# Substitutions in a minibinder against a Peribacillus asahii thioesterase superfamily protein

Target sequence: MDQHIIDIHIRMSETNASGHVSNTSYYIYLDDARSQFFHAVGFGSKEQNMSFVLASCYCDFLQEVFFGQTLQIETTVSKIGTKSYTLQHQMIDRATRSLVAKAQSVVVCFNHQNKQSVAIPDALYEGLKRYESNNQFINPST

Starting binder, 83 residues: SPLFLETERLFARIMEENGLDAPFDGDKPKRMVFGPEAVKENPEFREALKNFSPELVKFLLSSDFDDDFDHDKFFELLEKYLQ

Here is the predicted structure of the unmutated complex.
Amino acid sequence: MDQHIIDIHIRMSETNASGHVSNTSYYIYLDDARSQFFHAVGFGSKEQNMSFVLASCYCDFLQEVFFGQTLQIETTVSKIGTKSYTLQHQMIDRATRSLVAKAQSVVVCFNHQNKQSVAIPDALYEGLKRYESNNQFINPST
Amino acid sequence: SPLFLETERLFARIMEENGLDAPFDGDKPKRMVFGPEAVKENPEFREALKNFSPELVKFLLSSDFDDDFDHDKFFELLEKYLQ
Repeated sequence: MDQHIIDIHIRMSETNASGHVSNTSYYIYLDDARSQFFHAVGFGSKEQNMSFVLASCYCDFLQEVFFGQTLQIETTVSKIGTKSYTLQHQMIDRATRSLVAKAQSVVVCFNHQNKQSVAIPDALYEGLKRYESNNQFINPST
Repeated sequence: SPLFLETERLFARIMEENGLDAPFDGDKPKRMVFGPEAVKENPEFREALKNFSPELVKFLLSSDFDDDFDHDKFFELLEKYLQ
């Protein structure tokens, strides 16, 4: 299994008056992680008119995050369906190795030109398989 | 990709505009739902989204979010709302 990890450096502008990272900043971090992951699996270089639609996203905030911390976000693939796949994200304080958040994203393959969902192309399927893990960090029902 | 962001940005914008993106409840863990499943799990978000698209809310309430979810209908309704 390949690893996909990005670093996020927390800046003052991303925190509220008390110095805590706002919940809004967390989806910006998750969006960055997904965008970089899509490039790693070949999106944007090979599938003209292919796009991804975010069908679901959960985030469990486990610990507060403050200005000056550096987070690492690991992205793995927990499920590959016919037209959709599920990503799991772990957000870890790089210095302490503490888990600060867990997230899940359900992503649908979509043809932008005809506005219909499409089956995962073979090349994308192979890219997703490299990052596939059977660990489930977030249960959607909880 | 700009397109995968549209759903998340719309739902995040609605949550922010209605004060539904509250921070941690003290030091207790909190779950935020940023996707269409928020319609089922958050009554305040459901009512806020209903002000923009009752049709979308009705569709999402009647849906299961599995591989058989009607993504084509979801996108059709989302585009209608975004215009």

The site on this thioesterase superfamily protein centers on a strand running from Ser51 to Phe61, with neighboring strands and a helix carrying Tyr27, Asp31 and Arg34. The binder pairs its own strand with the target's and adds contacts from helices and loops.

All structures and outcomes here are computed, so every statement about binding is a prediction rather than a measurement. Each variant is compared with the incumbent, the best design so far.

## A12L and F65M

What happens with A12L in the binder's first helix and F65M in a loop?

Predicted affinity rises, and this variant becomes the incumbent. Leu12 meets target Tyr27, as alanine did, but offers more nonpolar surface. Flexible Met65 reaches target Ala55, Ser56 and Val106, where phenylalanine had no steady contact. Either substitution could be responsible.

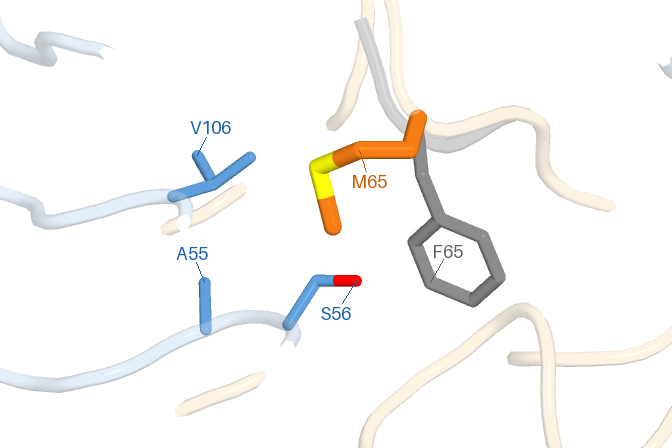
F65M beside target Ala55, Ser56 and Val106, with the old side chain gray, the new one orange and target residues blue. Each close-up shows one of several predicted models, with close polar atoms joined by dashes; the text counts only contacts that most of the models share.

## L12G, F24Y, M65I and F75Y

How does the binder fare with L12G, F24Y, M65I and F75Y?

It is a far poorer predicted binder, with no reliable placement on the target. Glycine removes the side chain facing target Tyr27, and isoleucine puts a branch at position 65. The tyrosines add hydroxyls to rings that lay against target Phe61 (binder position 24) and Val53, Val108 and Phe110 (position 75). No single cause can be identified.

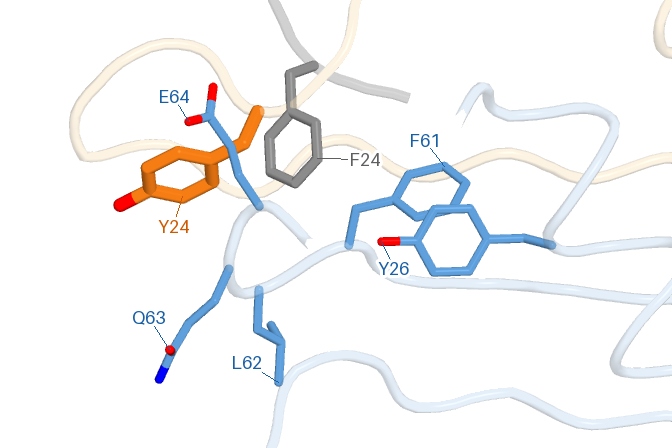
F24Y with target Tyr26 and Phe61 through Glu64.

## P2L and E8K

What do P2L and E8K do in the first helix?

The calculation disfavors them. Glu8 formed a salt bridge with target Arg34 and touched Leu54, while sitting near the like-charged Asp31. Lys8 bridges to Asp31 but gives up the other partners, suggesting that reversing the charge merely trades problems. Binder Leu2 loses proline's faint contact with target Phe52.

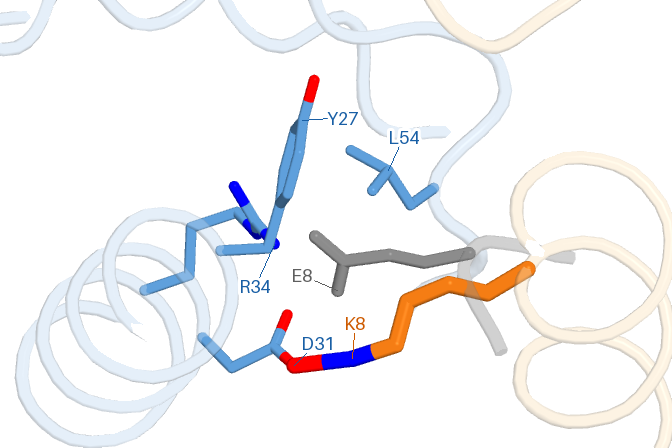
E8K among target Tyr27, Asp31, Arg34 and Leu54.

## F24L and K30E

What follows from F24L in a loop and K30E in the strand?

Predicted affinity falls. Binder Phe24 spanned target Phe61 through Glu64, whereas the smaller leucine keeps only Phe61 and Glu64. Binder Glu30 lacks the backbone hydrogen bond that lysine made with target Phe61. Both changes plausibly loosen this end of the interface.

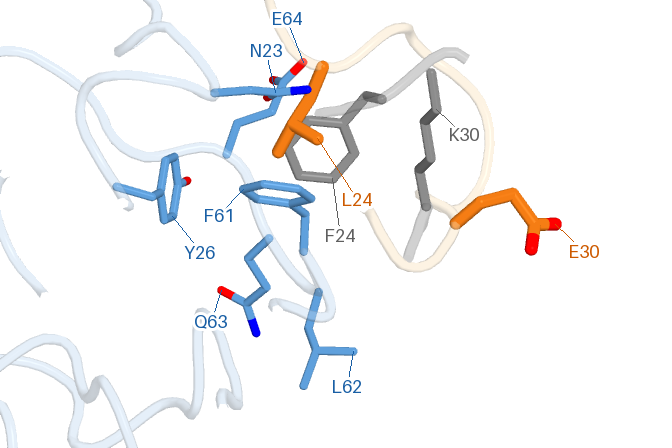
F24L and K30E near target Asn23, Tyr26 and Phe61 through Glu64.

## S1L and D21Q

How do S1L at the binder's tip and D21Q in a loop compare with the incumbent?

They are computed to be unfavorable. Position 1 has no steady contact before or after. Gln21 gains a backbone hydrogen bond with target Asn23, which aspartate only grazed. The contacts do not explain the decline.

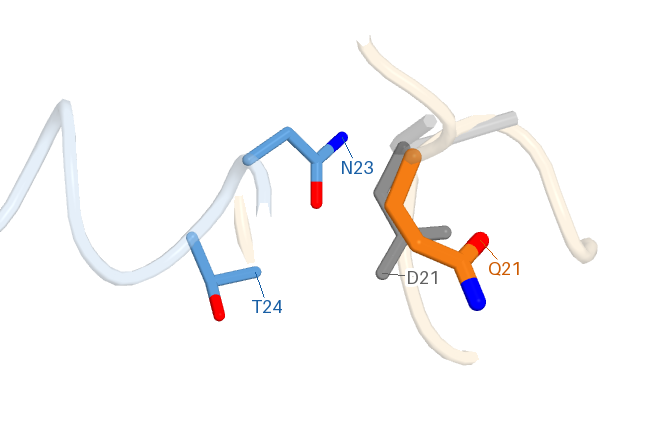
D21Q next to target Asn23 and Thr24.

## P29V

What does P29V, in the binder's strand, do alone?

It makes a poorer predicted binder. Valine keeps proline's contact with target Leu62 and adds Asp60, while binder Thr7 and Glu37 lose hydrogen bonds to target Leu54 and Ser56. Proline's rigid ring may help set the strand's shape.

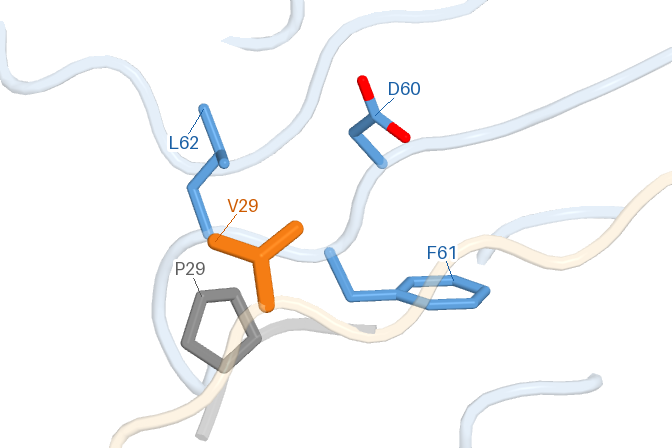
P29V beside target Asp60, Phe61 and Leu62.

## E37K and E79N

What is the effect of E37K and E79N, in separate binder helices?

Predicted affinity is about unchanged, and the incumbent stays. Lys37 loses glutamate's hydrogen bond to target Ser56, and Asn79 loses the salt bridge to target Lys115. These polar contacts appear dispensable, perhaps because water competes for them.

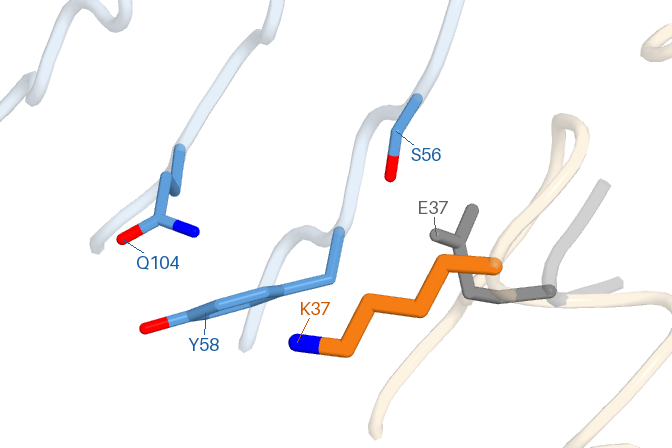
E37K near target Ser56, Tyr58 and Gln104.

## F24N, R31Y, E41W and F75V

Where do F24N, R31Y, E41W and F75V leave the design?

Predicted affinity falls sharply, and the model cannot settle on a bound arrangement. Binder positions 24 and 75 lose rings that covered target Phe61 and Phe110, respectively, and Tyr31 cannot reproduce arginine's salt bridge to target Asp60. Trp41 adds bulk where contact was marginal. Any of these could contribute.

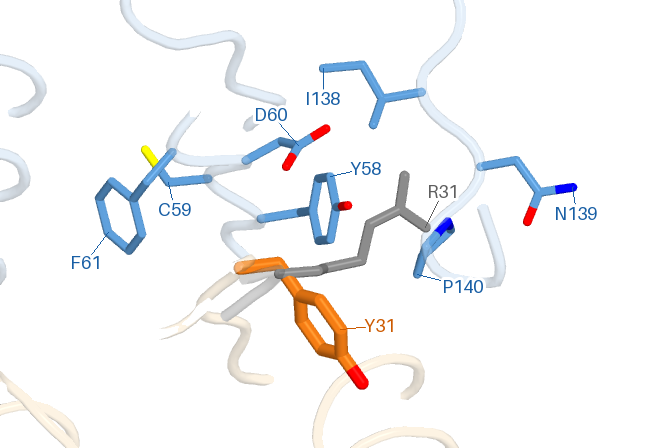
R31Y with target Tyr58 through Phe61 and Ile138 through Pro140.

## V33Q

What does V33Q, in the binder's strand, do alone?

The calculation favors it, making it the new incumbent. Glutamine rests against target Tyr58, as valine did, and its longer, polar side chain may suit that ring better. Binder Leu3 and Lys30 gain contacts with target Phe110 and Phe61. The hydrogen bonds lost with P29V vanish here too, so their loss alone is unlikely to explain that earlier decline.

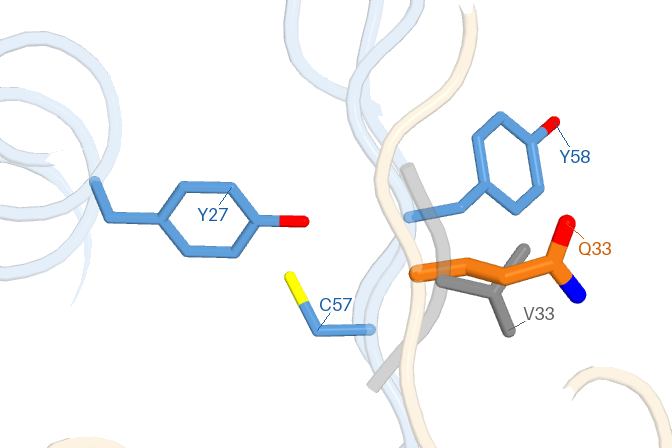
V33Q with target Tyr27, Cys57 and Tyr58.

## L5F, E8D, R31Q and F75L

How does a variant with L5F, E8D, R31Q and F75L perform?

It is a poorer predicted binder. Binder Phe5 moves from target Asp31 to Phe52, Val53 and Phe110, while Asp8 remains uncomfortably near Asp31. Binder Gln31 hydrogen-bonds to target Tyr58 but forfeits the Asp60 salt bridge, and Leu75 trades target Val108 for Gln116. The lost charge pair is one plausible cost.

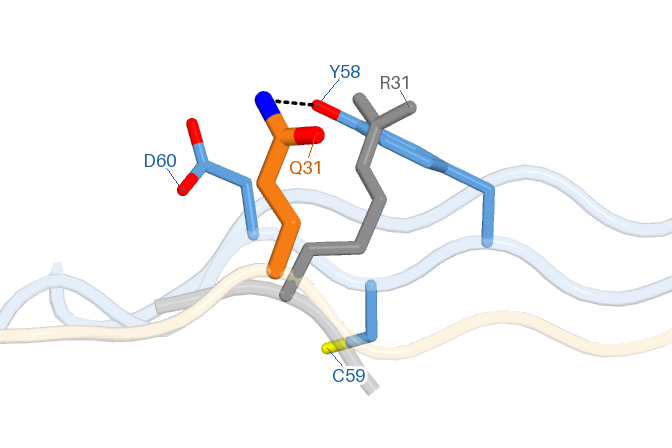
R31Q beside target Tyr58, Cys59 and Asp60.

## A22K and P23Q

What comes of the neighboring loop substitutions A22K and P23Q?

The calculation finds little difference, so the incumbent remains. Lys22 loses alanine's backbone hydrogen bond with target Asn23. Binder Gln23, replacing a loosely touching proline, hydrogen-bonds to target Val21 and Asn23 and meets Tyr26 and Phe61. Gains and losses may cancel.

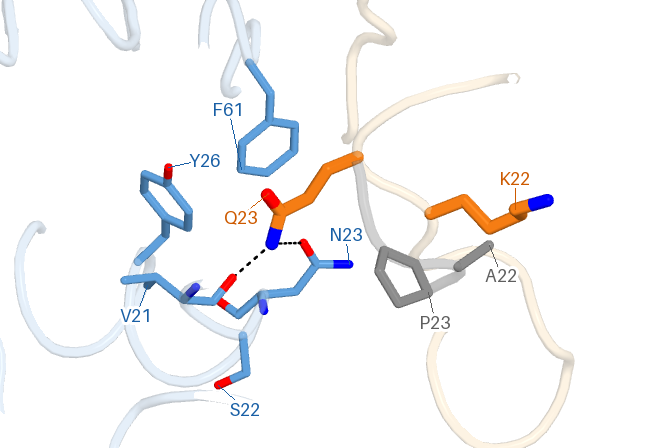
P23Q and A22K near target Val21, Asn23, Tyr26 and Phe61, with the old binder laid onto the new pose.

## F34W and H71F

What happens with F34W in the strand and H71F in a helix?

The pair is computed to be favorable and is carried forward. Binder Trp34 keeps the backbone pairing with target Cys57 and the contacts with Leu54 and Ser56, and adds Ala55. Binder Phe71 extends histidine's contact with target Val108 to Ala55 and Ser84. Larger nonpolar rings probably cover this surface more fully, though their contributions cannot be separated.

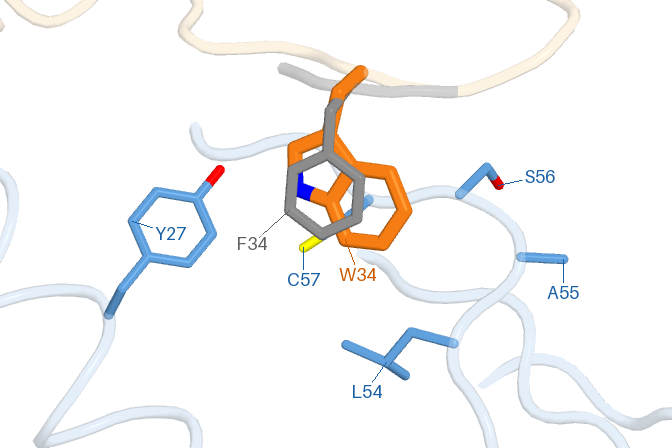
F34W against target Tyr27 and Leu54 through Cys57.

## L12F, R31Q, P36K and D67H

What is the result of L12F, R31Q, P36K and D67H?

The calculation strongly disfavors this variant and finds no dependable way to dock it. Binder Phe12 brings more bulk to the position facing target Tyr27, and Gln31 lacks the charge that paired with target Asp60. Lys36 replaces a proline with little contact, and His67 replaces an aspartate that hydrogen-bonded to target Thr82. The cause remains unresolved.

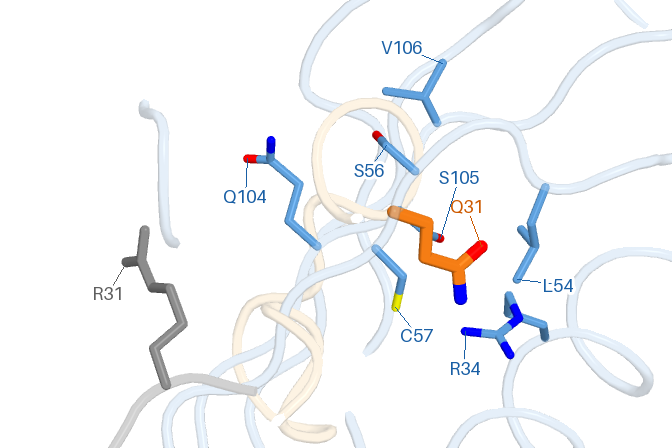
R31Q with target Arg34, Leu54, Ser56, Cys57 and Val106, with the variant laid onto the earlier design's pose.

## M32Y and P36W

How do M32Y in the strand and P36W in the following helix fare?

Predicted affinity drops steeply. Binder Tyr32 retains methionine's backbone pairing with target Cys59 and its contact with Phe61, but loses Tyr27. Binder Trp36 gains a backbone hydrogen bond with target Ala55. A rigid ring may fit position 32 poorly, or removing proline may disturb the helix; the contacts hardly explain so large a fall.

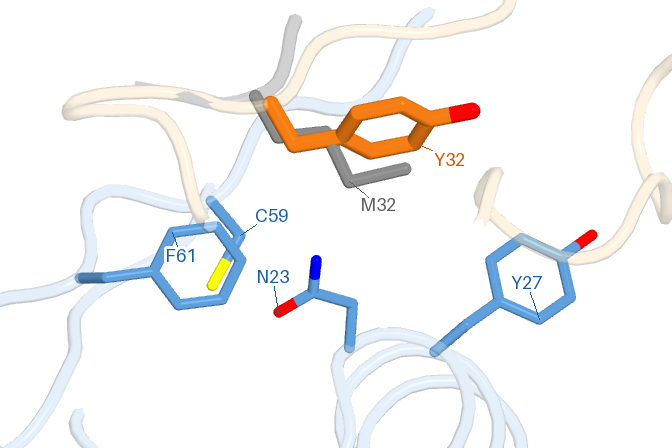
M32Y among target Asn23, Tyr27, Cys59 and Phe61.

## F4S, E8Q, D25E and F74Y

What do F4S, E8Q, D25E and F74Y do together?

They yield a better predicted binder, which takes over as incumbent. Binder Ser4 gives up target Phe38 and Phe52 but keeps Val53 and hydrogen-bonds to the Leu54 backbone. Neutral Gln8 loses the salt bridge to target Arg34, yet replaces repulsion from Asp31 with a hydrogen bond and touches Tyr27.

Binder Tyr74 adds a hydrogen bond to the target's Ala55 backbone, while position 25 still has no steady partner. Better polar matching is a plausible explanation, but no substitution is tested alone.

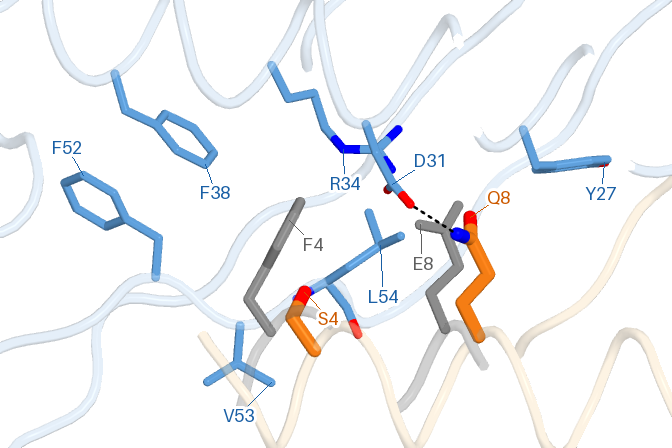
F4S and E8Q with target Tyr27, Asp31, Arg34, Phe38 and Phe52 through Leu54.

## P23Q and W34F

What happens with P23Q in the loop and W34F in the strand?

The calculation disfavors the pair. Binder Gln23 again hydrogen-bonds to target Val21 and Asn23. Phe34 keeps the backbone pairing with target Cys57 and meets Tyr27, but loses tryptophan's coverage of Leu54 through Ser56. Since P23Q earlier appeared in a neutral variant, the smaller ring is the likelier cause.

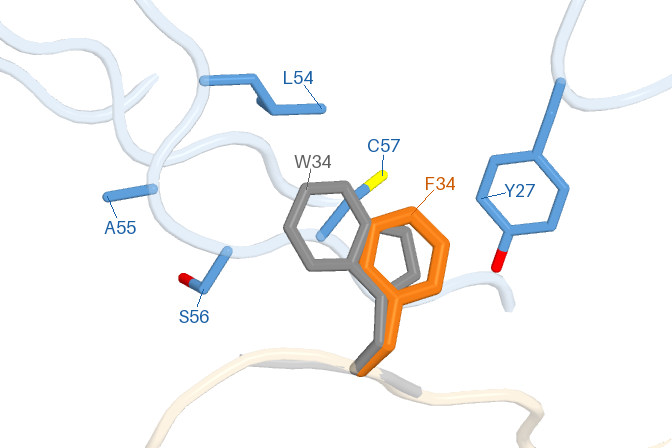
W34F beside target Tyr27 and Leu54 through Cys57.

## The resulting design

The best design carries F4S, E8Q, A12L, D25E, V33Q, F34W, F65M, H71F and F74Y. It is a far better predicted binder than the start, with a confidently modeled interface.

Final sequence: SPLSLETQRLFLRIMEENGLDAPFEGDKPKRMQWGPEAVKENPEFREALKNFSPELVKFLLSSDMDDDFDFDKYFELLEKYLQ

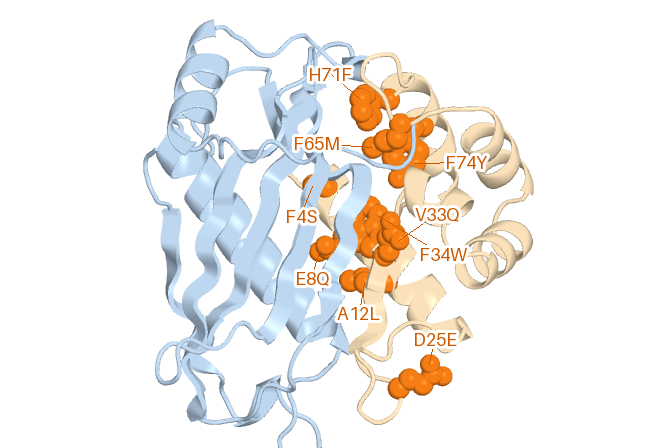
The whole final complex, with the target pale blue, the binder pale orange and side chains that differ from the start as orange spheres.

## What does this target want from a binder?

The predictions favor a binder strand whose backbone pairs with target Cys57 and Cys59. Along it, they favor Arg31 opposite target Asp60, flexible Met32 between target Tyr27 and Phe61, Gln33 against target Tyr58, and broad Trp34 over target Leu54 through Cys57.

Around that strand, the preferred binder side chains are nonpolar: Leu12 at target Tyr27, Phe24 at Phe61, Met65 at Val106, Phe71 at Val108, and Phe75 at Val53 and Phe110. Binder Ser4 and Tyr74 supply hydrogen bonds to the target backbone, and neutral Gln8 appears to suit the mixed charges of target Asp31 and Arg34.

The calculations argue against replacing binder Pro29 with valine and, less directly, against shrinking the rings at 24, 34 and 75, removing the charge at 31, or putting bulky aromatics at 32 and 36 together. Most of these preferences come from combined substitutions, so they remain inferences, and an added contact alone does not ensure higher predicted affinity.